# Fitting a nanobody to a grass SKP1-like protein

How does a binder grip a greasy patch ringed with charge? On this SKP1-like protein from the grass family (Poaceae), nonpolar side chains from a strand and a helix lie among acidic and basic ones, beside an exposed backbone edge that offers hydrogen bonds.

Target sequence: MAADKKEVADDTILLISSDGEHFNVPSAAASLSQLVSNMIENDCTTNGVPLPNVASKVLAKVIEYCVKHAAAAEDEEKELKSFDAEFMIDVDKNMLYGLLLASNFLNIKSLLDLCCQHTANLIKGKSPEQIRKEFGIKNDFTPEEEEIRKENTWAFE

Starting nanobody: QVQLQESGGGLVQAGGSLRLSCAASGHTSYTQSMGWFRQAPGKEREFVGAIDFPAGRTSYADSVKDRFTISRDNAKNTVYLEMNNLKPEDTAVYYCAASLVATTSPRWGEFAKYWGQGTQVTVSS

Predicted starting complex, target first:
Amino acid sequence: MAADKKEVADDTILLISSDGEHFNVPSAAASLSQLVSNMIENDCTTNGVPLPNVASKVLAKVIEYCVKHAAAAEDEEKELKSFDAEFMIDVDKNMLYGLLLASNFLNIKSLLDLCCQHTANLIKGKSPEQIRKEFGIKNDFTPEEEEIRKENTWAFE
Amino acid sequence: QVQLQESGGGLVQAGGSLRLSCAASGHTSYTQSMGWFRQAPGKEREFVGAIDFPAGRTSYADSVKDRFTISRDNAKNTVYLEMNNLKPEDTAVYYCAASLVATTSPRWGEFAKYWGQGTQVTVSS
């Protein structure tokens, strides 16, 4: 008896970045986005899903996260933690900001939580001067998480 | 953690054919596309073509279109580059690359995450 995997092109969703890059994404991975999941349920994905606020570099990172997390079996928890750690190591401040905005826009709560936790860890125990120097030297950086900034400022005493 | 091993390079006369292989190993189940690049001496690395796994679609640089074909053996986690009607201008080190995302544009290389060590192809006149 053949136990072949079923490979169906109809199980993909086309996502289109703000700069026009086209990504074919497995439906299960795309469904981690509540926004895209709702569009799938309403049959609104036939001609692709334009994402006007998400540039291709950021969208590619989002897709990497979603593919890994959608494909993981229940007993792969250790591998997912290792993946998440490596996923965040190579994320610079501009990419982190982009991921925060994209995960919020796409309503991918697990990715938003991961990015928020990473942001909090980066600024933990640092003075406002240290944060400005570290983030201002590399790129234009403005923390969008005002709650995180307020909390850490209070902790600085 | 994907490792890529190219093979099949060598010396061939102009007009001839060659088939390159790229075997992927390690954590390959999440790889969504693979592609080929080449680099001639003194030049920048150049996109040759890519295959996206979910849709099974291929794309090629204009310089190799209609002469090169990319195919995949899903059972072996292996992608092939069939090169026909080779020209001296095709002489280069050919690199395999893999990505966790599936796109088909010439910008594919911007999303490549894993790279092989390369295999030399030399086309004599």
């Amino acid at each position: 008896m053949a136990a072949d995997k079923k490979e169906v092109a109809d199980d993909t969703i086309l996502l289109i970045s703000s700069d026009g890059e086209h990504f074919n994404v497995p439906s299960a991975a795309a469904s981690l986005s509540q926004l895209v999941s709702n569009m799938i349920e309403n049959d609104c994905t036939t001609n692709g899903v334009p994402l006007p606020n998400v540039a291709s570099k950021v969208l590619a990172k989002v897709i990497e996260y979603c593919v890994k997390h959608a494909a993981a079996a229940e007993d792969e928890e250790k591998e997912l933690k290792s993946f998440d750690a490596e996923f965040m190591i190579d994320v610079d401040k501009n990419m982190l900001y982009g991921l925060l905005l994209a995960s919020n826009f796409l309503n991918i709560k697990s990715l938003l939580d991961l990015c928020c936790q990473h942001t909090a860890n980066l600024i933990k125990g640092k003075s406002p001067e240290q944060i400005r120097k570290e983030f201002g030297i590399k790129n234009d950086f403005t923390p969008e998480e005002e709650e995180i900034r307020k909390e850490n400022t209070w902790a600085f005493e | 953690q994907v490792q890529l091993q190219e093979s099949g390079g060598g010396l061939v006369q102009a007009g001839g054919s060659l088939r390159l292989s790229c075997a992927a190993s390690g954590h390959t189940s999440y790889t969504q596309s693979m592609g080929w690049f080449r680099q001639a001496p003194g030049k920048e690395r150049e996109f040759v073509g890519a295959i996206d796994f979910p849709a099974g679609r291929t794309s090629y640089a204009d310089s190799v279109k209609d002469r090169f074909t990319i195919s995949r053996d899903n059972a072996k986690n292996t992608v092939y580059l069939e090169m026909n009607n080779l020209k001296p201008e095709d002489t280069a080190v050919y690199y395999c690359a893999a990505s966790l995302v599936a796109t088909t544009s010439p910008r594919w290389g911007e999303f490549a995450k894993y790279w092989g060590q390369g295999t030399q192809v030399t086309v004599s006149s």

Numbering runs sequentially along each chain, not by an antibody scheme. All structures and binding effects here are computed estimates that experiments would have to confirm.

At the start, the nanobody's CDR3 loop does most of the touching. Its Val101 rests on target Phe23, Ala60 and Ile63, its Ala102 pairs backbones with target Asn24, and its Arg107 forms salt bridges with target Asp19 and Glu21. Swaps are always in the binder, and each variant is built on and compared with the best design so far.

1. With p.Leu100Ile and p.Val101Ile in CDR3, computed binding drops sharply. Leu100 lay against target Glu64, and Val101 against the nonpolar patch. The model cannot place this variant reliably, so its contacts are unknown. Even these conservative changes of shape may disturb a close fit.

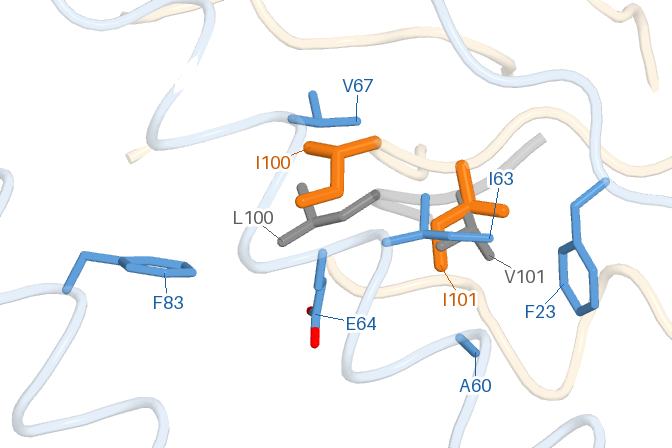
The p.Leu100Ile and p.Val101Ile swaps near target Phe23, Ala60, Ile63 and Glu64, with old side chains gray, new ones orange and target residues blue. Here and below, any dashes link polar atoms that lie close in one sampled model; some don't hold up in repeat predictions, and the text doesn't count them.

2. Pairing p.Gln32Asn in CDR1 with p.Ala55Arg in CDR2 is predicted to be neutral. The shorter Asn32 only grazes target Val67, where glutamine packed. Arg55 reaches farther than alanine, hydrogen-bonding to target Thr12 and leaning on Asn24. Gain and loss may cancel, and neither swap is kept.

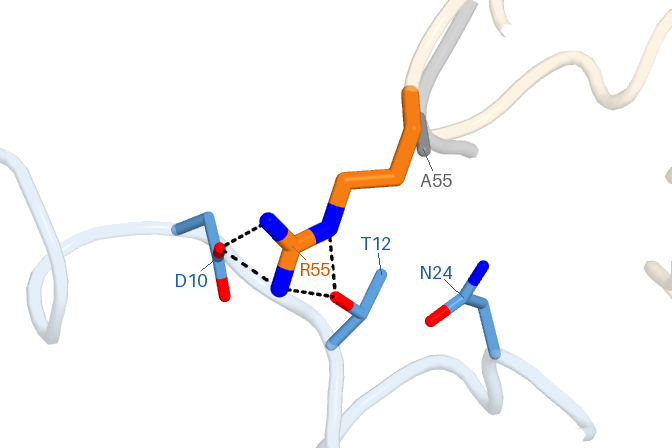
The p.Ala55Arg swap beside target Asp10, Thr12 and Asn24.

3. The calculation strongly disfavors p.Val101Leu with p.Ala102Val. Both larger CDR3 residues keep their contacts, and Leu101 adds target Glu64. However, binder Asp52 loses its hydrogen bond to target Asn24, and binder Thr103 leaves target Phe23. The extra bulk probably displaces these neighbors.

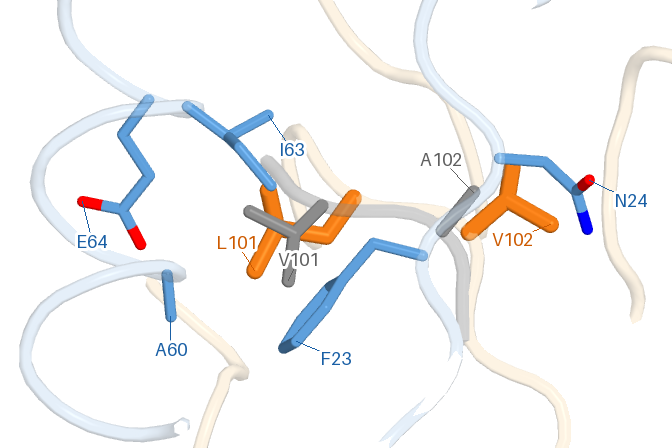
The p.Val101Leu and p.Ala102Val swaps against target Phe23, Asn24, Ala60 and Ile63.

4. Computed binding goes up with p.Arg57Ser in CDR2 and p.Thr104Ser in CDR3. Neither old residue held a steady contact. Ser57 still has none, Ser104 just brushes target His22, and binder Pro54 now settles on target Asn24. These small changes hardly explain the gain, but both swaps carry forward.

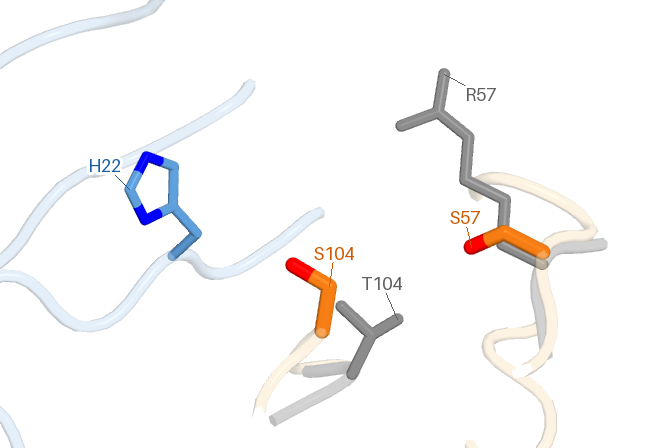
The p.Arg57Ser and p.Thr104Ser swaps, shown with target His22.

5. A variant carrying p.Leu100Val and p.Ala102Ser is inferior by the score. Val100 still touches target Glu64, and Ser102 keeps the backbone pairing with target Asn24, but binder Pro54 slips off that asparagine. Branching close to the backbone at 100, or a new hydroxyl at 102, may subtly distort the fit.

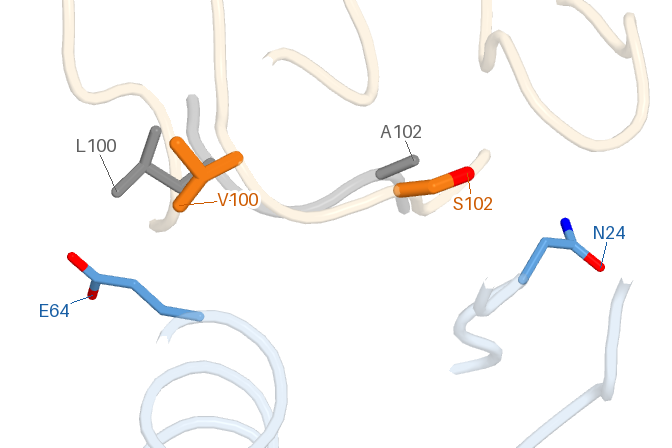
The p.Leu100Val and p.Ala102Ser swaps next to target Glu64 and Asn24.

6. The swaps p.Tyr30Lys and p.Arg107Tyr leave the nanobody much less likely to bind, by the model. In CDR1, Lys30 trades tyrosine's contacts with target Lys68 and Ala71 for packing and backbone hydrogen bonds around Val67, Lys68 and Ala70. Uncharged Tyr107 makes no lasting contact, giving up both salt bridges and a hydrogen bond to target Ser56. That looks the likelier cost.

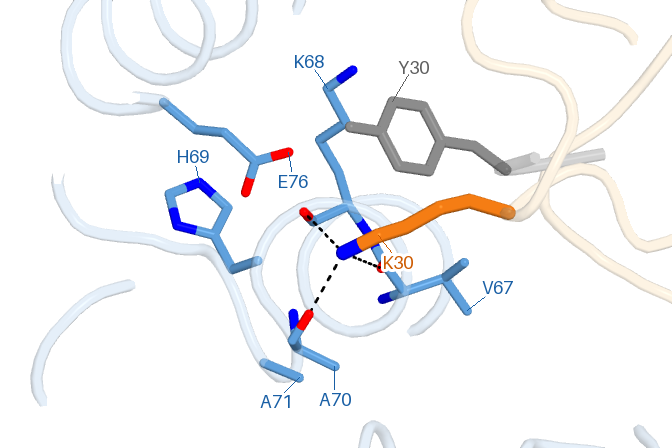
The p.Tyr30Lys swap along target Val67, Lys68, Ala70 and Ala71.

7. Combining p.Val101Phe with p.Arg107His is predicted to be highly deleterious. No dependable binding geometry emerges, so any explanation rests on the old contacts. Phenylalanine may be too big for valine's place on target Phe23, Ala60 and Ile63, while short, mostly neutral histidine is a poor substitute for arginine beside two carboxylates.

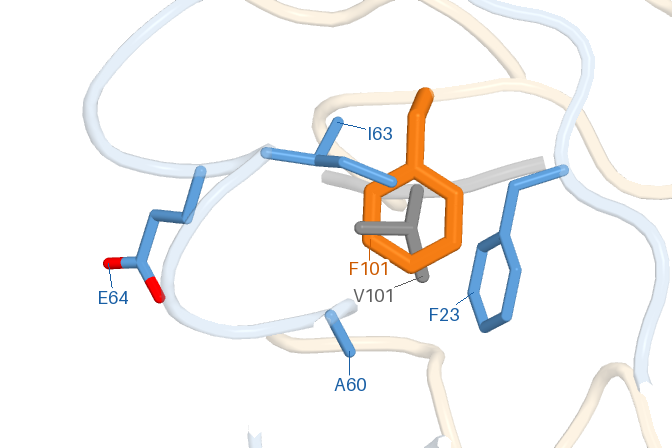
The p.Val101Phe swap at target Phe23, Ala60, Ile63 and Glu64.

8. For p.Pro54Gly with p.Trp108Phe, computed binding falls steeply. Proline sat on target Asn24 and Pro26, whereas glycine merely skims Ala9 and Thr12 and probably loosens CDR2. Neither aromatic residue at 108 touches the target steadily, though the tryptophan could help support CDR3 from within.

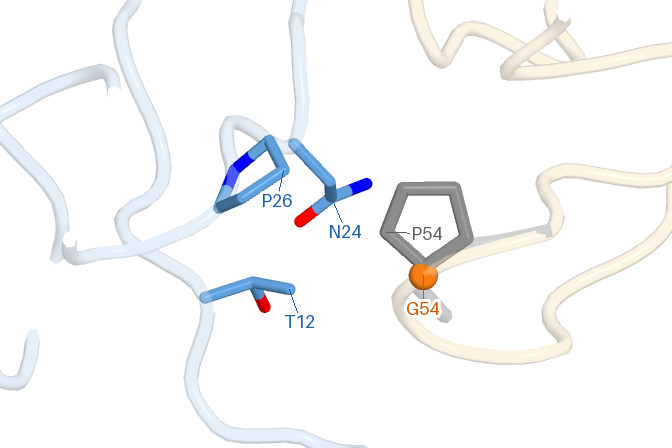
The p.Pro54Gly swap near target Thr12, Asn24 and Pro26.

9. The calculation disfavors p.Ala55Ser plus p.Arg107Ile. Ser55 has only a faint contact with target Asn24, where alanine packed. Ile107 touches target Glu21 but cannot form salt bridges. A new bridge from binder Glu110 to target Lys57 apparently fails to compensate, again suggesting that the acidic corner wants a positive partner.

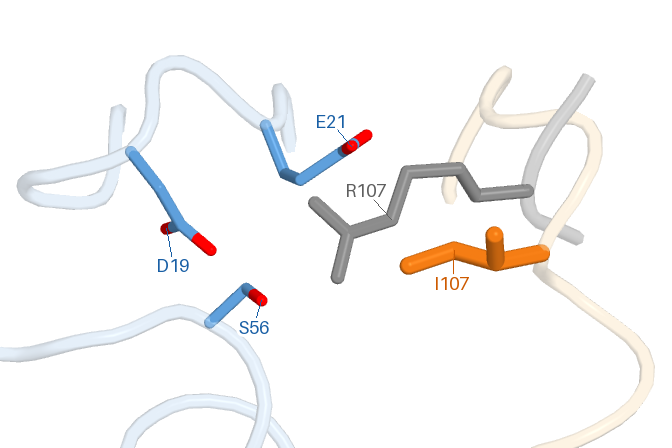
The p.Arg107Ile swap facing target Asp19, Glu21 and Ser56.

10. With p.Gln32Leu and p.Ser105Asn, computed binding stays about level. Leu32 covers target Pro26 and Val67 much as glutamine did. In CDR3, Asn105 loses serine's hydrogen bond to target Glu21, but binder Ser104 takes up bonding to that glutamate, perhaps evening things out. Neither swap is retained.

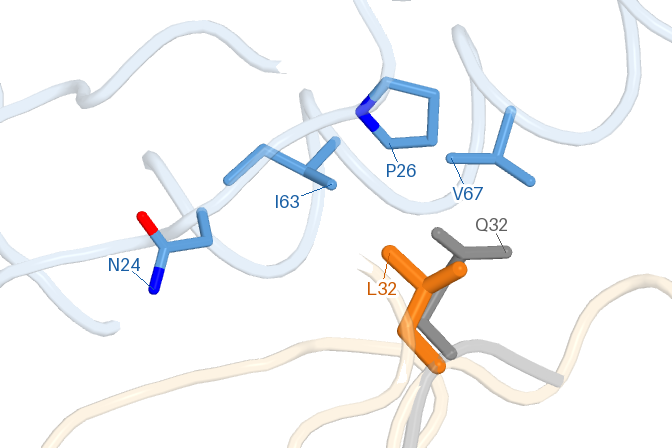
The p.Gln32Leu swap beside target Pro26 and Val67.

11. Together, p.Thr103Pro and p.Ser105Gly are predicted to be beneficial. Both side-chain hydrogen bonds to target Glu21 go, as does threonine's bond to the backbone of target His22, while Pro103 keeps the packing on Glu21 and Phe23. Proline's stiffness and glycine's freedom to turn may shape CDR3 better for the strand. This becomes the best design so far.

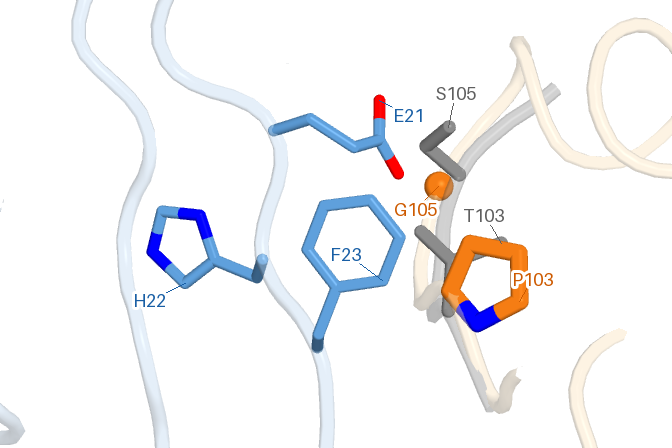
The p.Thr103Pro and p.Ser105Gly swaps along target Glu21, His22 and Phe23.

12. By the model, a variant with p.Pro54Phe and p.Phe111Tyr is less likely to bind. Phe54 adds a contact with target Asp10, but its CDR2 neighbors Asp52 and Ala55 stop packing on target Asn24. In CDR3, Tyr111 loses phenylalanine's contacts with target Ser56 and Lys57, possibly because the hydroxyl fits poorly there.

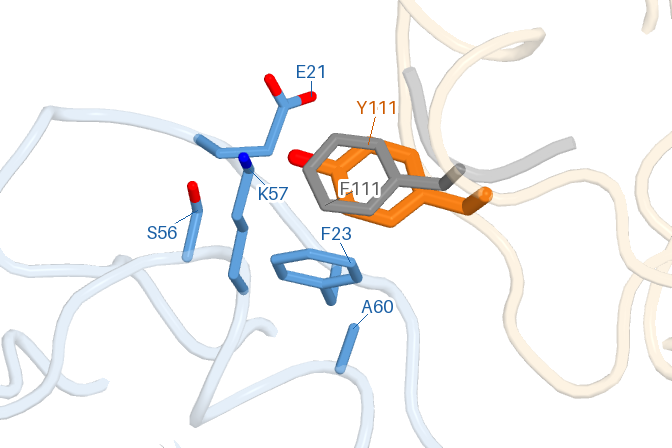
The p.Phe111Tyr swap among target Glu21, Phe23, Ser56, Lys57 and Ala60.

13. The pair p.Ser29Arg and p.Ser104Thr proves superior by the score. Ser29 in CDR1 had no steady partner, while arginine reaches target Glu76 for a salt bridge, despite passing near the positive Lys68. The restored Thr104 keeps the backbone pairing with target His22 and also packs against it. Either could contribute, and both carry forward.

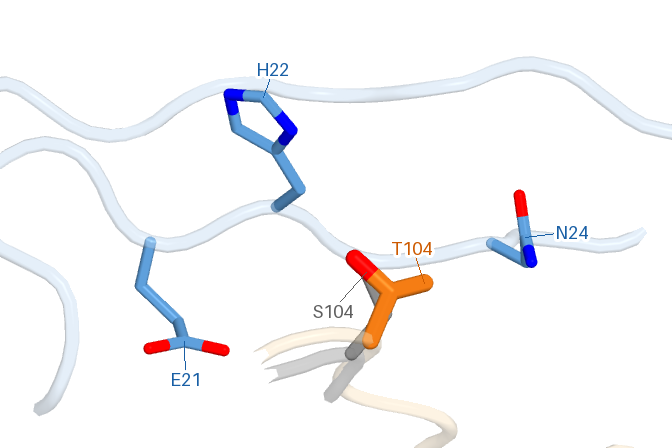
The p.Ser104Thr swap beside target Glu21, His22 and Asn24.

14. Computed binding goes down with p.Pro54Glu and p.Leu100Ile. Glu54 still touches target Pro26 but brings a negative charge close to target Asp11, a plausible source of repulsion. Ile100 stays on target Glu64, while binder Tyr30 loses its hydrogen bond to target Lys68.

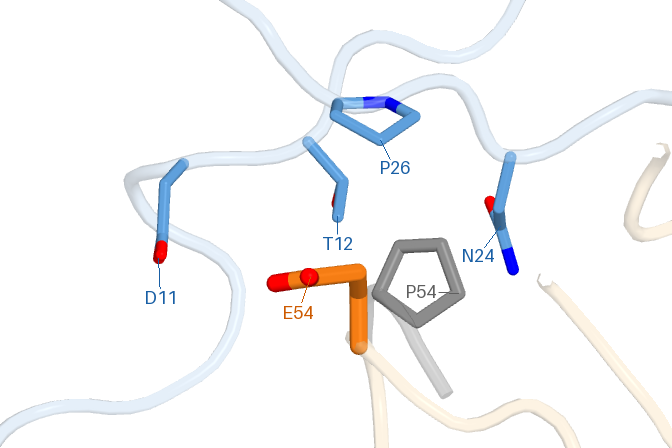
The p.Pro54Glu swap near target Asp11, Thr12 and Pro26.

15. Introducing p.Asp52Leu and p.Phe111Leu is predicted to be deleterious. Leu52 cannot make aspartate's hydrogen bond to target Asn24 and scarcely reaches it. Leu111 holds target Phe23 and Ala60 but lets go of Glu21 and Ser56, suggesting that a flat ring covers this surface better.

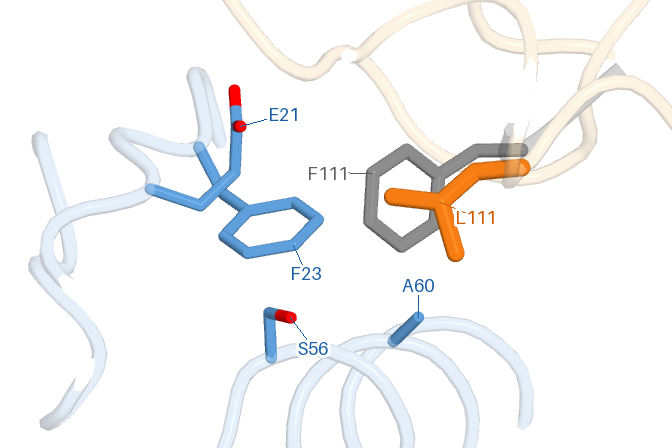
The p.Phe111Leu swap with target Glu21, Phe23, Ser56 and Ala60.

16. The calculation is roughly indifferent to p.Tyr30Thr with p.Leu100Lys. Thr30 packs on target Val67 and Lys68 but gives up the hydrogen bond to Lys68 and the contact with Ala71. Lys100 keeps the packing on target Glu64 and adds a salt bridge, which may offset those losses. The best design so far stands.

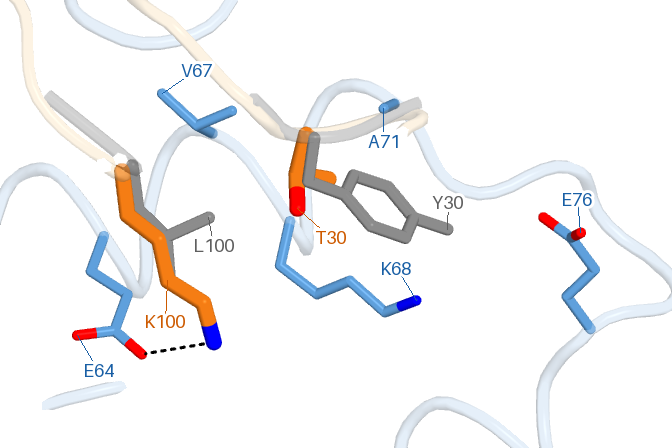
The p.Tyr30Thr and p.Leu100Lys swaps by target Glu64, Val67, Lys68 and Ala71.

17. With p.Arg29His and p.Pro103His, the nanobody is far less likely to bind, by the model. His29 loses the salt bridge to target Glu76. His103 gains a hydrogen bond to target Glu21, yet binder Thr104 loses its backbone pairing and packing with target His22. The larger residue may pry the loop from the strand.

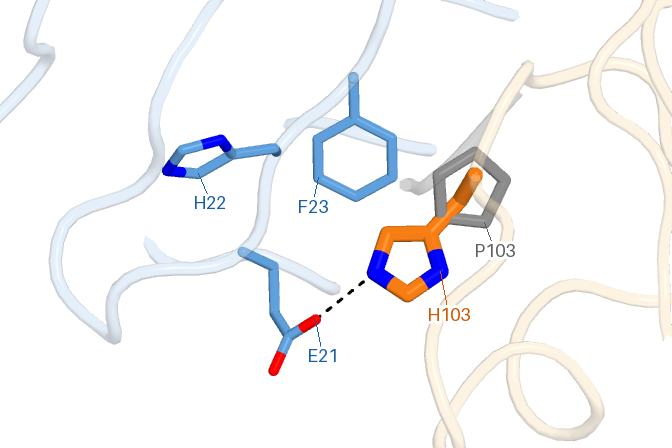
The p.Pro103His swap against target Glu21, His22 and Phe23.

18. The combination of p.Ala102Ser and p.Pro103Phe is markedly inferior by the score. Ser102 adds a hydrogen bond to the backbone of target Asn24, and Phe103 still covers Glu21 and Phe23. But the nanobody shifts position, and its Thr104 again loses the pairing with target His22, as might be expected if position 103 has little room.

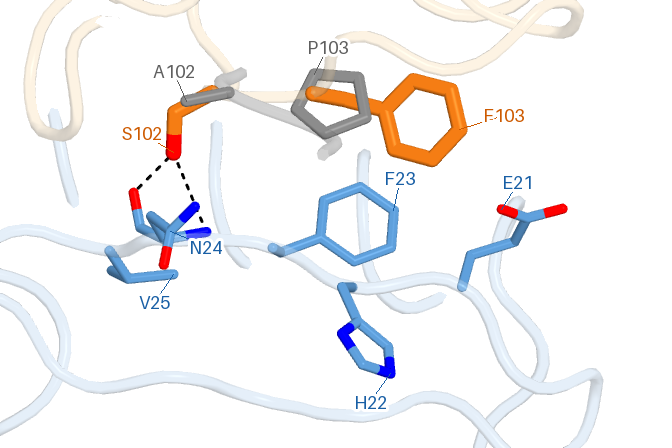
The p.Ala102Ser and p.Pro103Phe swaps along target Glu21, His22, Phe23 and Asn24.

The best design overall is variant 13, which carries p.Ser29Arg, p.Arg57Ser, p.Thr103Pro and p.Ser105Gly, with position 104 back to threonine. Its interface is modelled with confidence, and its predicted binding is far better than that of the starting design.

Final nanobody: QVQLQESGGGLVQAGGSLRLSCAASGHTRYTQSMGWFRQAPGKEREFVGAIDFPAGSTSYADSVKDRFTISRDNAKNTVYLEMNNLKPEDTAVYYCAASLVAPTGPRWGEFAKYWGQGTQVTVSS

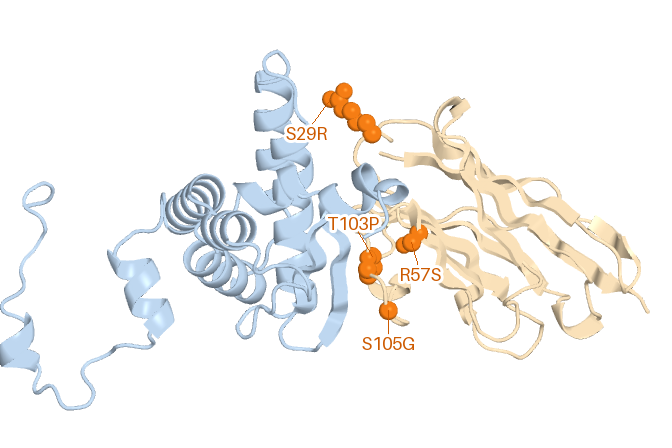
The final complex, with the target pale blue, the binder pale orange and side chains that differ from the start as orange spheres.

So what does this target want? Every swap came paired, so single-position preferences are inferences. The predictions favor a compact CDR3: Val101 on target Phe23, Ala60 and Ile63, then Ala102, Pro103, Thr104 and Gly105 along the strand, with backbone bonds to target Asn24, His22 and Glu21. They favor plain aromatic Phe111 across target Phe23, Ser56 and Ala60, and leucine or possibly lysine at 100 against target Glu64.

Around that core, they favor long, positive side chains facing acids: Arg107 for target Asp19 and Glu21, and Arg29 for target Glu76. In CDR2, polar Asp52 suits target Asn24, and rigid Pro54 suits target Pro26. Binder positions 30 and 32 appear more forgiving.

The predictions argue against extra bulk at binder positions 101 to 103, valine or isoleucine at 100, replacing Pro54 or Phe111, and removing the charge at 107. An added hydrogen bond seems a poor bargain if it costs the loop its backbone pairing with the strand.